Side-chain swaps in a minibinder against YybP

The target was the uncharacterized lipoprotein YybP from Bacillus subtilis.

Target sequence: CGMLDQVNDGLNYTSEAAGYVEKVKTFAEEAPELAEKAVNDTEAKEKLEAQLESIQKAAADFNELTPPDAAAEIHRTIQEHNETLQKSAEDVLKQAEEGKVSLKELEQSDLVQNAKQITDVMGQIEKLGE

Starting binder: SDEELKKFIEEIVEKAEENGLSEDQQAIILKYLFIIQLLQKLGRDTKKLKKRAIKVLEEFIQS

In silico complex, binder last:
Amino acid sequence: CGMLDQVNDGLNYTSEAAGYVEKVKTFAEEAPELAEKAVNDTEAKEKLEAQLESIQKAAADFNELTPPDAAAEIHRTIQEHNETLQKSAEDVLKQAEEGKVSLKELEQSDLVQNAKQITDVMGQIEKLGE
Amino acid sequence: SDEELKKFIEEIVEKAEENGLSEDQQAIILKYLFIIQLLQKLGRDTKKLKKRAIKVLEEFIQS
């Protein structure tokens, strides 16, 4: 009764956390191509800007979740990466609005690498099974 | 499948409670169960972690 209730109480958090990690993964996969195209393609620039705004909001929403005790360390680790992700996304968004974004600028910002670090937290978690 | 995971979780919890695991031991088992659920929602393999959770549970029961 006690343990199963704790599992059930965490289901919403688990669903939300999985959704966030998947959104971050998709962003890391798609953003470099959009940044490359954005130099000469207004539609790609607008899509990149929308993705940047979306990932900032998703990170903020994730930070506001209340993890169950079992997820507290994982949650804190992701929050730490989110701080860098949100700032990097803000910087890239400002550059995009000024017409300065390119694949090189995106890579220099470390935005994609920070996003990959968030998804790589899952790899660290899987090591528990070793 | 989600149903297989539900049965796995219920079996682990039942075994942990029937064998009187301490609050600290239960917390460790719950961490494994949370991670297994998360990996499954992400479409990632859960077999190794399920085996680890069983092994840890068995070690707690024998201690």

The structures and binding outcomes here are all predictions, with no measurements behind them.

Round 1 made three swaps in the binder's second helix: F34->L, I35->V and Q37->M. F34 had rested against target Y13, T14, A71 and I74, I35 against target I74 and I125, and Q37 had grazed target V7, L11 and T14. The prediction was about level, so the starting design remained the template, the best so far. L34 reached only target A70, V35 kept its predecessor's partners, and M37 settled onto the residues glutamine had grazed. Gains and losses may have cancelled.

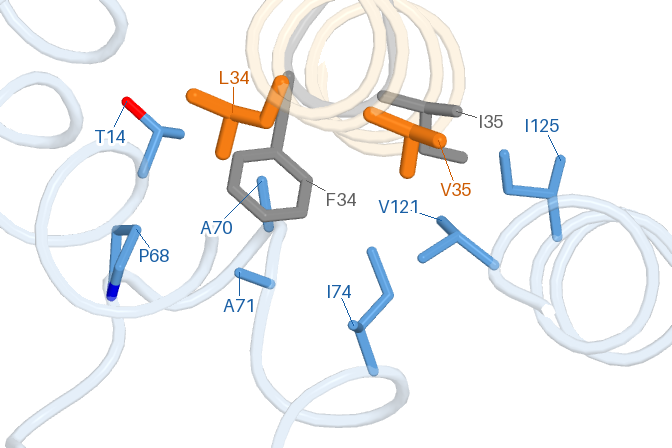
F34->L and I35->V near target A70, I74 and I125, with old side chains gray, new ones orange and target residues blue. Each close-up shows one of several predicted models, with close polar atoms joined by dashes; the text follows the consensus of the predictions, so the two can differ.

Round 2 tried E17->I in the first helix, where the glutamate lay against target M3 and hydrogen-bonded to its backbone. The predicted loss was large. Isoleucine, whose side chain cannot hydrogen-bond, found no lasting partner, which probably loosened this template's hold on the target's N-terminal end.

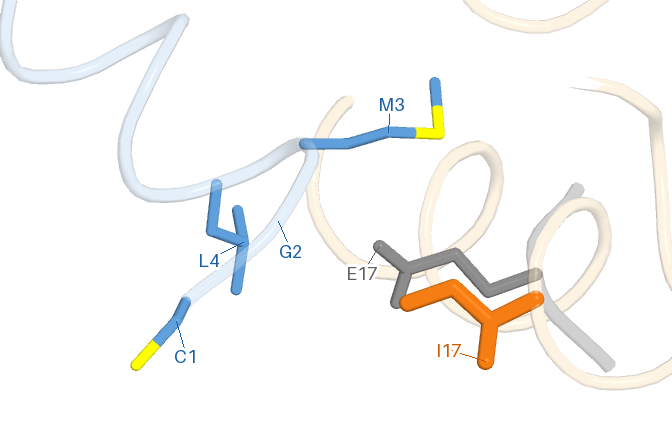
E17->I beside target C1, G2, M3 and L4.

In round 3, E17->R replaced the same partner of target M3 with a positive side chain. The design came out behind in the prediction. Arginine only brushed target C1, suggesting that length and polarity were not enough to reproduce glutamate's backbone bond.

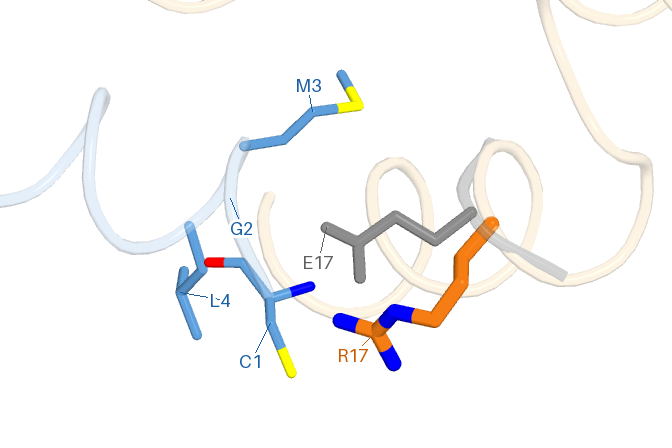
E17->R with target C1 through L4.

Round 4 took Q37->M alone, at the site loosely touching target V7, L11 and T14. The modelled interface improved, and this became the template. M37 made firm contact with target V7, while binder F34 shifted from target Y13 and T14 toward V7, G10 and P68. A flexible, nonpolar side chain likely suited this largely hydrophobic helix face better than an amide did.

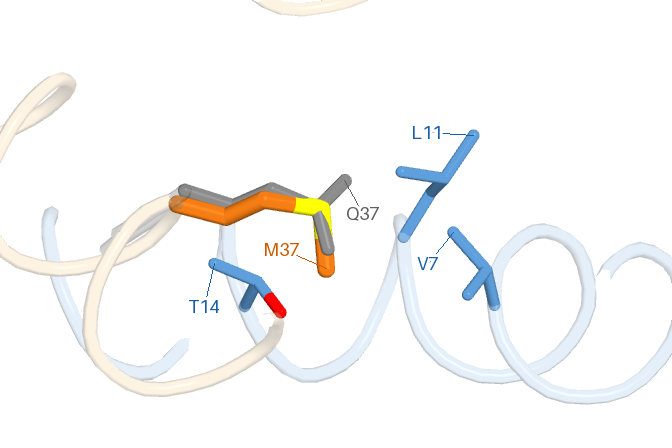
Q37->M facing target V7, L11 and T14.

Round 5 introduced F34->I, removing a ring that now spanned target V7, G10, P68, A70 and A71. The swap was predicted to impair binding. Of those partners isoleucine retained only A70, and its branched shape may have fitted poorly in this setting.

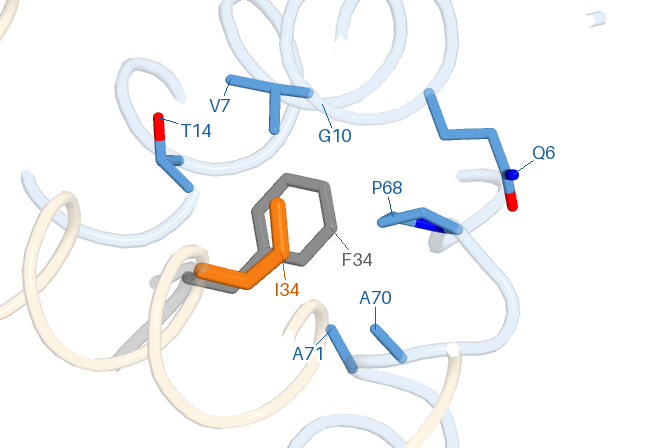
F34->I among target V7, G10, P68, A70 and A71.

Round 6 combined L30->M, F34->I and K41->A. Besides the ring's site, this involved L30's contacts with target M3 and Q6, and K41's with target T14, S15 and A18. Predicted binding hardly moved, and the template stayed. M30 added target V7, I34 met target G10 and A70, and A41 kept only faint contacts. The accompanying swaps apparently offset the cost of I34, though the contacts did not show how.

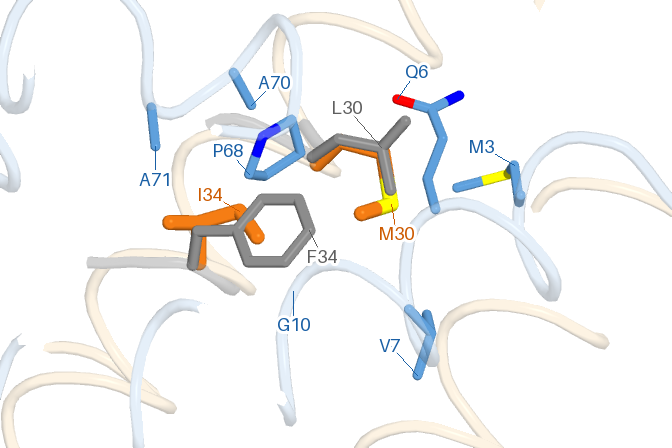
F34->I and L30->M near target M3, Q6, V7, G10 and A70.

Round 7 brought E10->T, E17->I and L30->M. E10 had skimmed target L4, E17 had bonded to the backbone of target M3, and L30 had leaned on target M3 and Q6. The variant underperformed badly in silico. T10 had no stable partner, I17 scarcely reached target M3, and M30 again added target V7. A looser first helix was a plausible cause, but no single swap could be blamed.

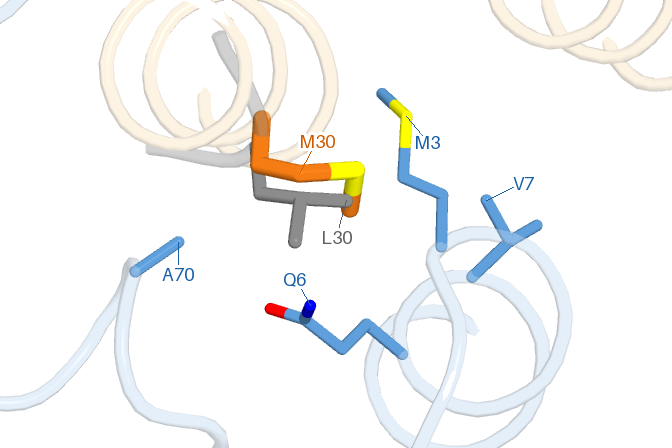
L30->M beside target M3, Q6, V7 and A70.

In round 8, F34->S put a small polar residue in place of the ring lying across target V7, G10, P68, A70 and A71. The result was a computed tie, leaving the template in place. Serine touched only target A71, but binder M37 gained target G10 and binder R52 bonded to the backbone of target G129, perhaps in compensation. Lost bulk alone therefore could not explain round 5.

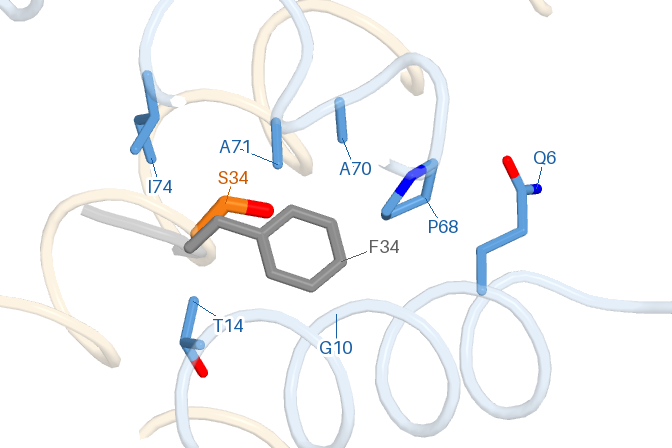
F34->S near target G10, P68, A70 and A71.

Round 9 made V13->A, I35->P and K41->A. V13 had contacted target M3 and L4, I35 target I74 and I125, and K41 target T14, S15 and A18. There was neither a predicted gain nor a loss, and nothing was carried forward. A13 and P35 preserved the old contacts, while A41 just grazed target A18. These sites seemed tolerant, even of proline, which usually strains a helix.

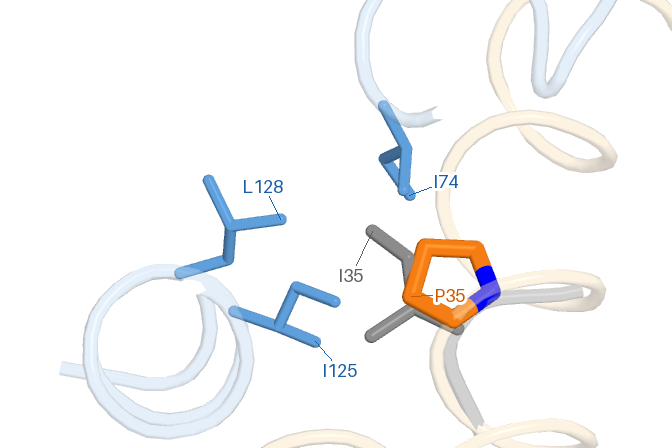
I35->P with target I74, I125 and L128.

Round 10 joined V13->A, E17->I and F34->I, changing two neighbours of target M3 and the ring beside target G10 and A70. The design drew level in the prediction and was not adopted. A13 and I17 both touched target M3, and I34 lay against target G10, A70 and A71. Since each isoleucine had been costly alone, the smaller residue at 13 may have let the binder settle differently.

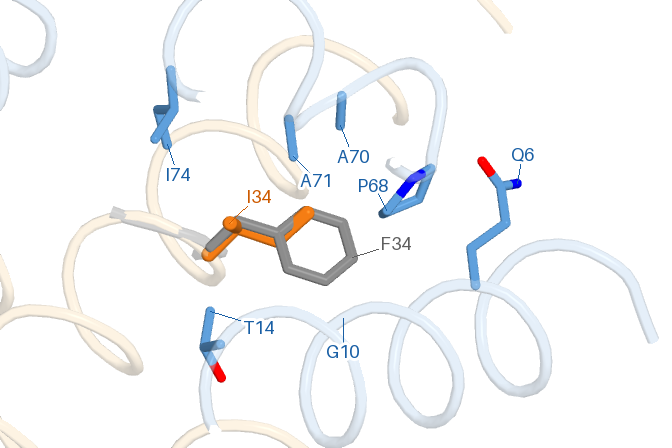
F34->I beside target G10, A70 and A71.

Round 11 tried F34->L, I35->Y and L38->A. F34 had covered the patch around target G10 and A70, I35 had met target I74 and I125, and L38 target A17, A18 and M122. The modelled interface deteriorated sharply. L34 touched only target P68, Y35 lay on target I125 and L128, and A38 hardly reached target T14 and A18. Losing a leucine that bridged two target helices may have mattered, though that swap was not isolated.

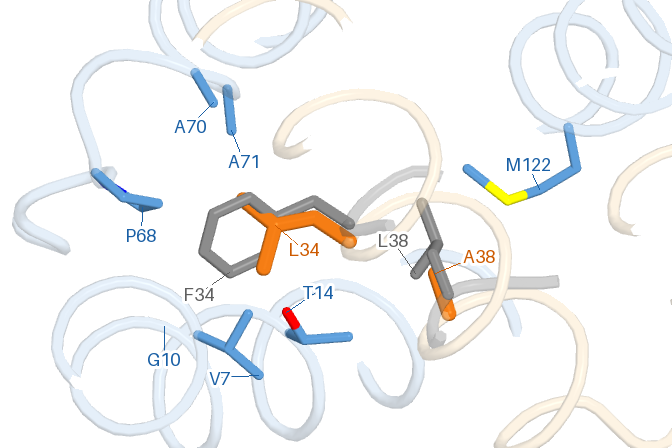
F34->L and L38->A near target T14, P68, A70 and M122.

Round 12 comprised Q26->Y, K41->H and K48->F. Q26 had sat against target M3, K41 against target T14, S15 and A18, and K48 at the fringe of target E130. This fell far behind in the prediction. Y26 added target C1, H41 kept lysine's partners, and F48 found none. Binder E17 also lost its backbone bond and binder I35 lost target I74, so the new rings may have disturbed the fit elsewhere.

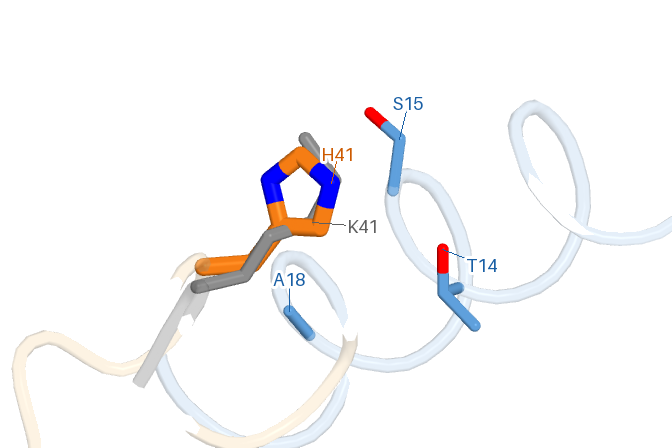
K41->H facing target T14, S15 and A18.

Round 13 isolated L30->M, at the leucine resting on target M3 and Q6. It brought a predicted loss. Methionine added target V7, but binder F34 lost target V7 and A71, and binder E17 lost its backbone bond. The longer side chain may have competed with the ring for room.

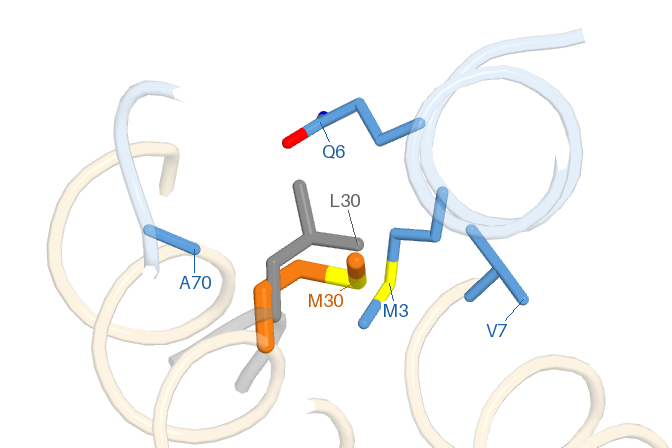
L30->M with target M3, Q6, V7 and A70.

Round 14 made L30->W, M37->L and L49->F. L30 had touched target M3 and Q6, M37 target V7, and L49 target G129. Together the swaps were predicted to impair binding severely. Yet W30 added target V7 and a hydrogen bond to target Q6, L37 met target G10, L11 and T14, and F49 added target E126. Binder I29, F34 and I35 each lost contacts, hinting that the extra bulk displaced its neighbours.

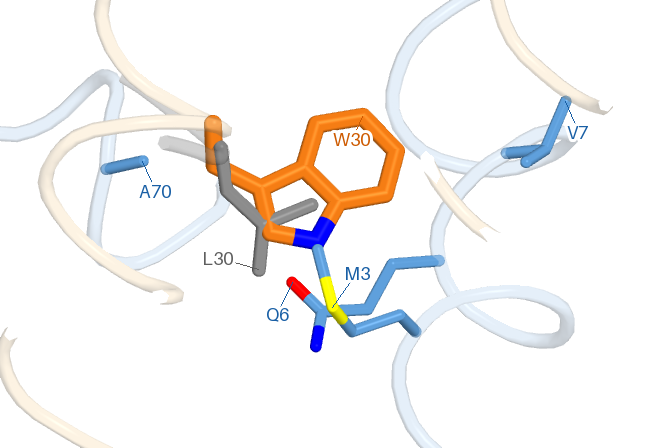
L30->W against target M3, Q6 and V7.

In round 15 the swaps were E10->M, E17->V and Y32->F. E10 and Y32 had lightly touched target L4 and G129 respectively, and E17 had bonded to target M3. The design underperformed by a wide margin in silico. M10 and F32 firmed up those light contacts, whereas V17 merely skimmed target C1. Binder V13 also left target L4, so a shifted first helix may have contributed.

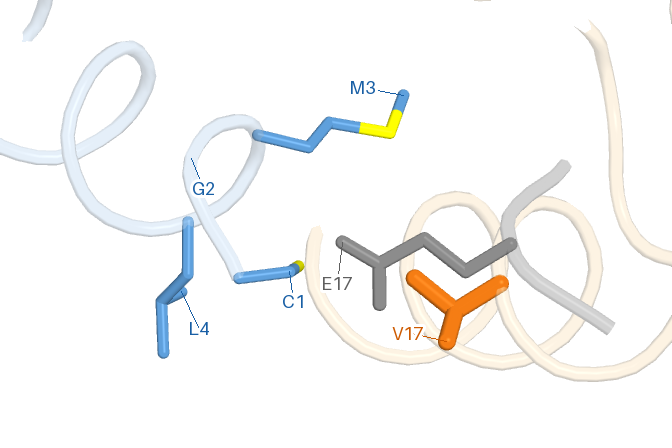
E17->V near target C1, G2, M3 and L4.

Round 16 introduced Q26->M, K48->E and Q62->S. Q26 had contacted target M3, K48 had brushed target E130, and Q62 had no regular partner. A large predicted loss followed. M26 stayed on target M3, and neither E48 nor S62 engaged the target. Reversing the charge near target E130 may have caused repulsion, although binder E17 lost its backbone bond as well.

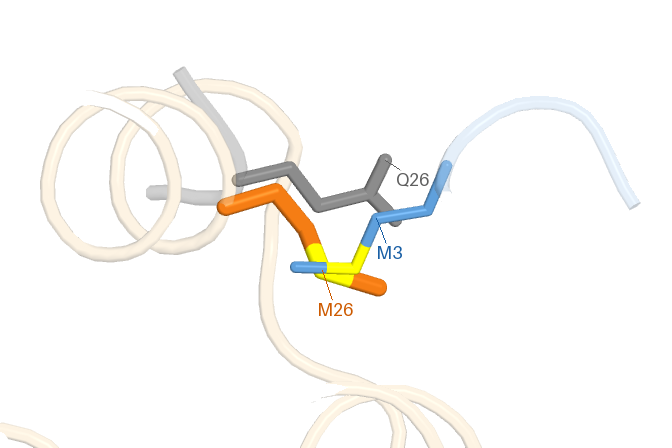
Q26->M beside target M3.

Round 17 combined E10->T, E17->I and K48->R. E10 and K48 had been marginal neighbours of target L4 and E130 respectively, and E17 had held the backbone of target M3. The design came out ahead in the prediction and became the template. None of the new residues made a persistent contact, so the contacts offered little explanation. Shedding two negative charges might suit this acidic target, but the same pair of swaps had fared very poorly in round 7. The difference lay in keeping L30, gaining R48, or both.

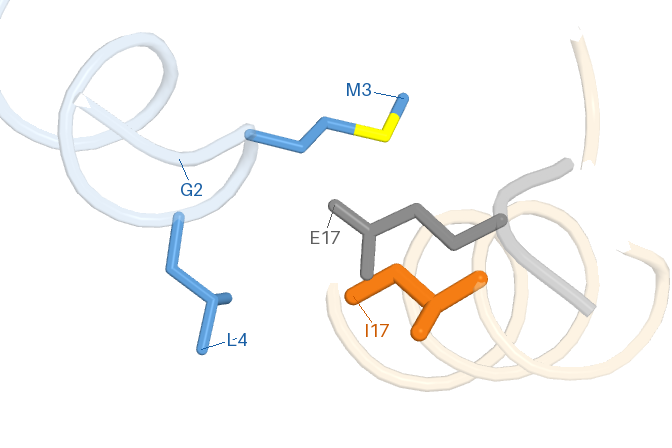
E17->I with target G2, M3 and L4.

Round 18 tried L30->Y, M37->I and R52->Y. In the new template, L30 touched target M3 and Q6, M37 touched target L11 and T14, and R52 lay against target E130 while bonding to the backbone of G129. The modelled interface deteriorated drastically, and the binder could not be placed reliably. That left no new contacts to interpret, though crowding at position 30 would be consistent with round 14.

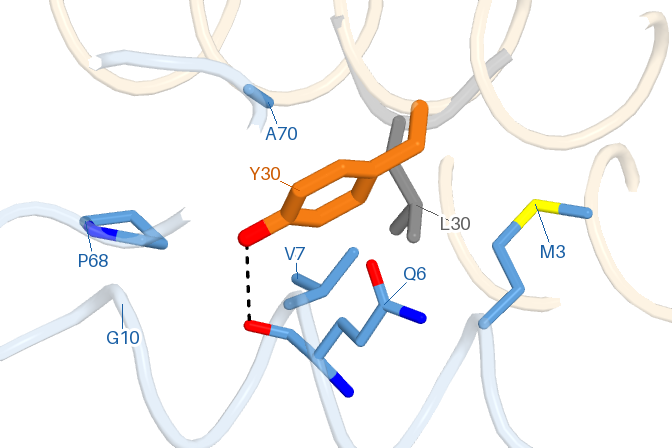
L30->Y with target M3, Q6, V7 and A70.

Round 19 made I9->L, F34->I and I35->D. I9 had touched target V7; F34 target Q6, V7, G10, P68, A70 and A71; and I35 target I74, I125 and L128. There was a slight predicted gain, and all three were kept. L9 reached both V7 and L11 of the target, I34 sat on target G10, A70 and A71, and D35 retained only target I125. Binder M37 added target V7 and G10, so closer packing along that helix perhaps outweighed the contacts given up.

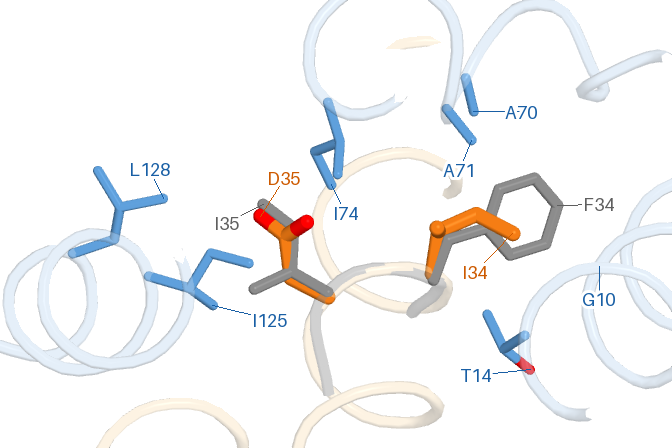
F34->I and I35->D near target G10, A70, A71 and I125.

That design was the best overall and finished far ahead of the start in the prediction. It carried I9->L, E10->T, E17->I, F34->I, I35->D, Q37->M and K48->R, and its interface was modelled with confidence.

Final binder: SDEELKKFLTEIVEKAIENGLSEDQQAIILKYLIDIMLLQKLGRDTKRLKKRAIKVLEEFIQS

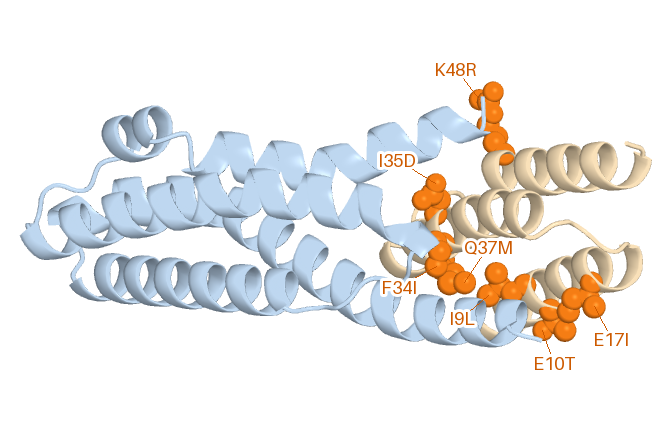
The final complex, with the target pale blue, the binder pale orange and side chains that differ from the start as orange spheres.

The predictions favored a mostly nonpolar binder face along the target's first helix. Binder V13, A16, Q26, I29 and L30 surrounded target M3, L9 and M37 covered target V7 and L11, and L38 and L42 bridged target A18 and M122. Methionine in place of glutamine at 37 was the only swap to give a predicted gain alone. At the acidic edge, binder R44 formed a salt bridge with target E126 and R48 lay against target G129 and E130, consistent with a preference for positive side chains there.

The predictions also favored leucine at binder position 30, where methionine alone lost ground and aromatic rings appeared only in designs that fell far behind. Shortening L38, replacing M37 and putting glutamate or phenylalanine at 48 likewise looked worth avoiding, although each was tested only alongside other swaps. Positions 13, 35 and 41 accepted quite different side chains in some combinations. Positions 17 and 34 depended on their surroundings: isoleucine at either was a predicted loss alone, yet the best design carried both.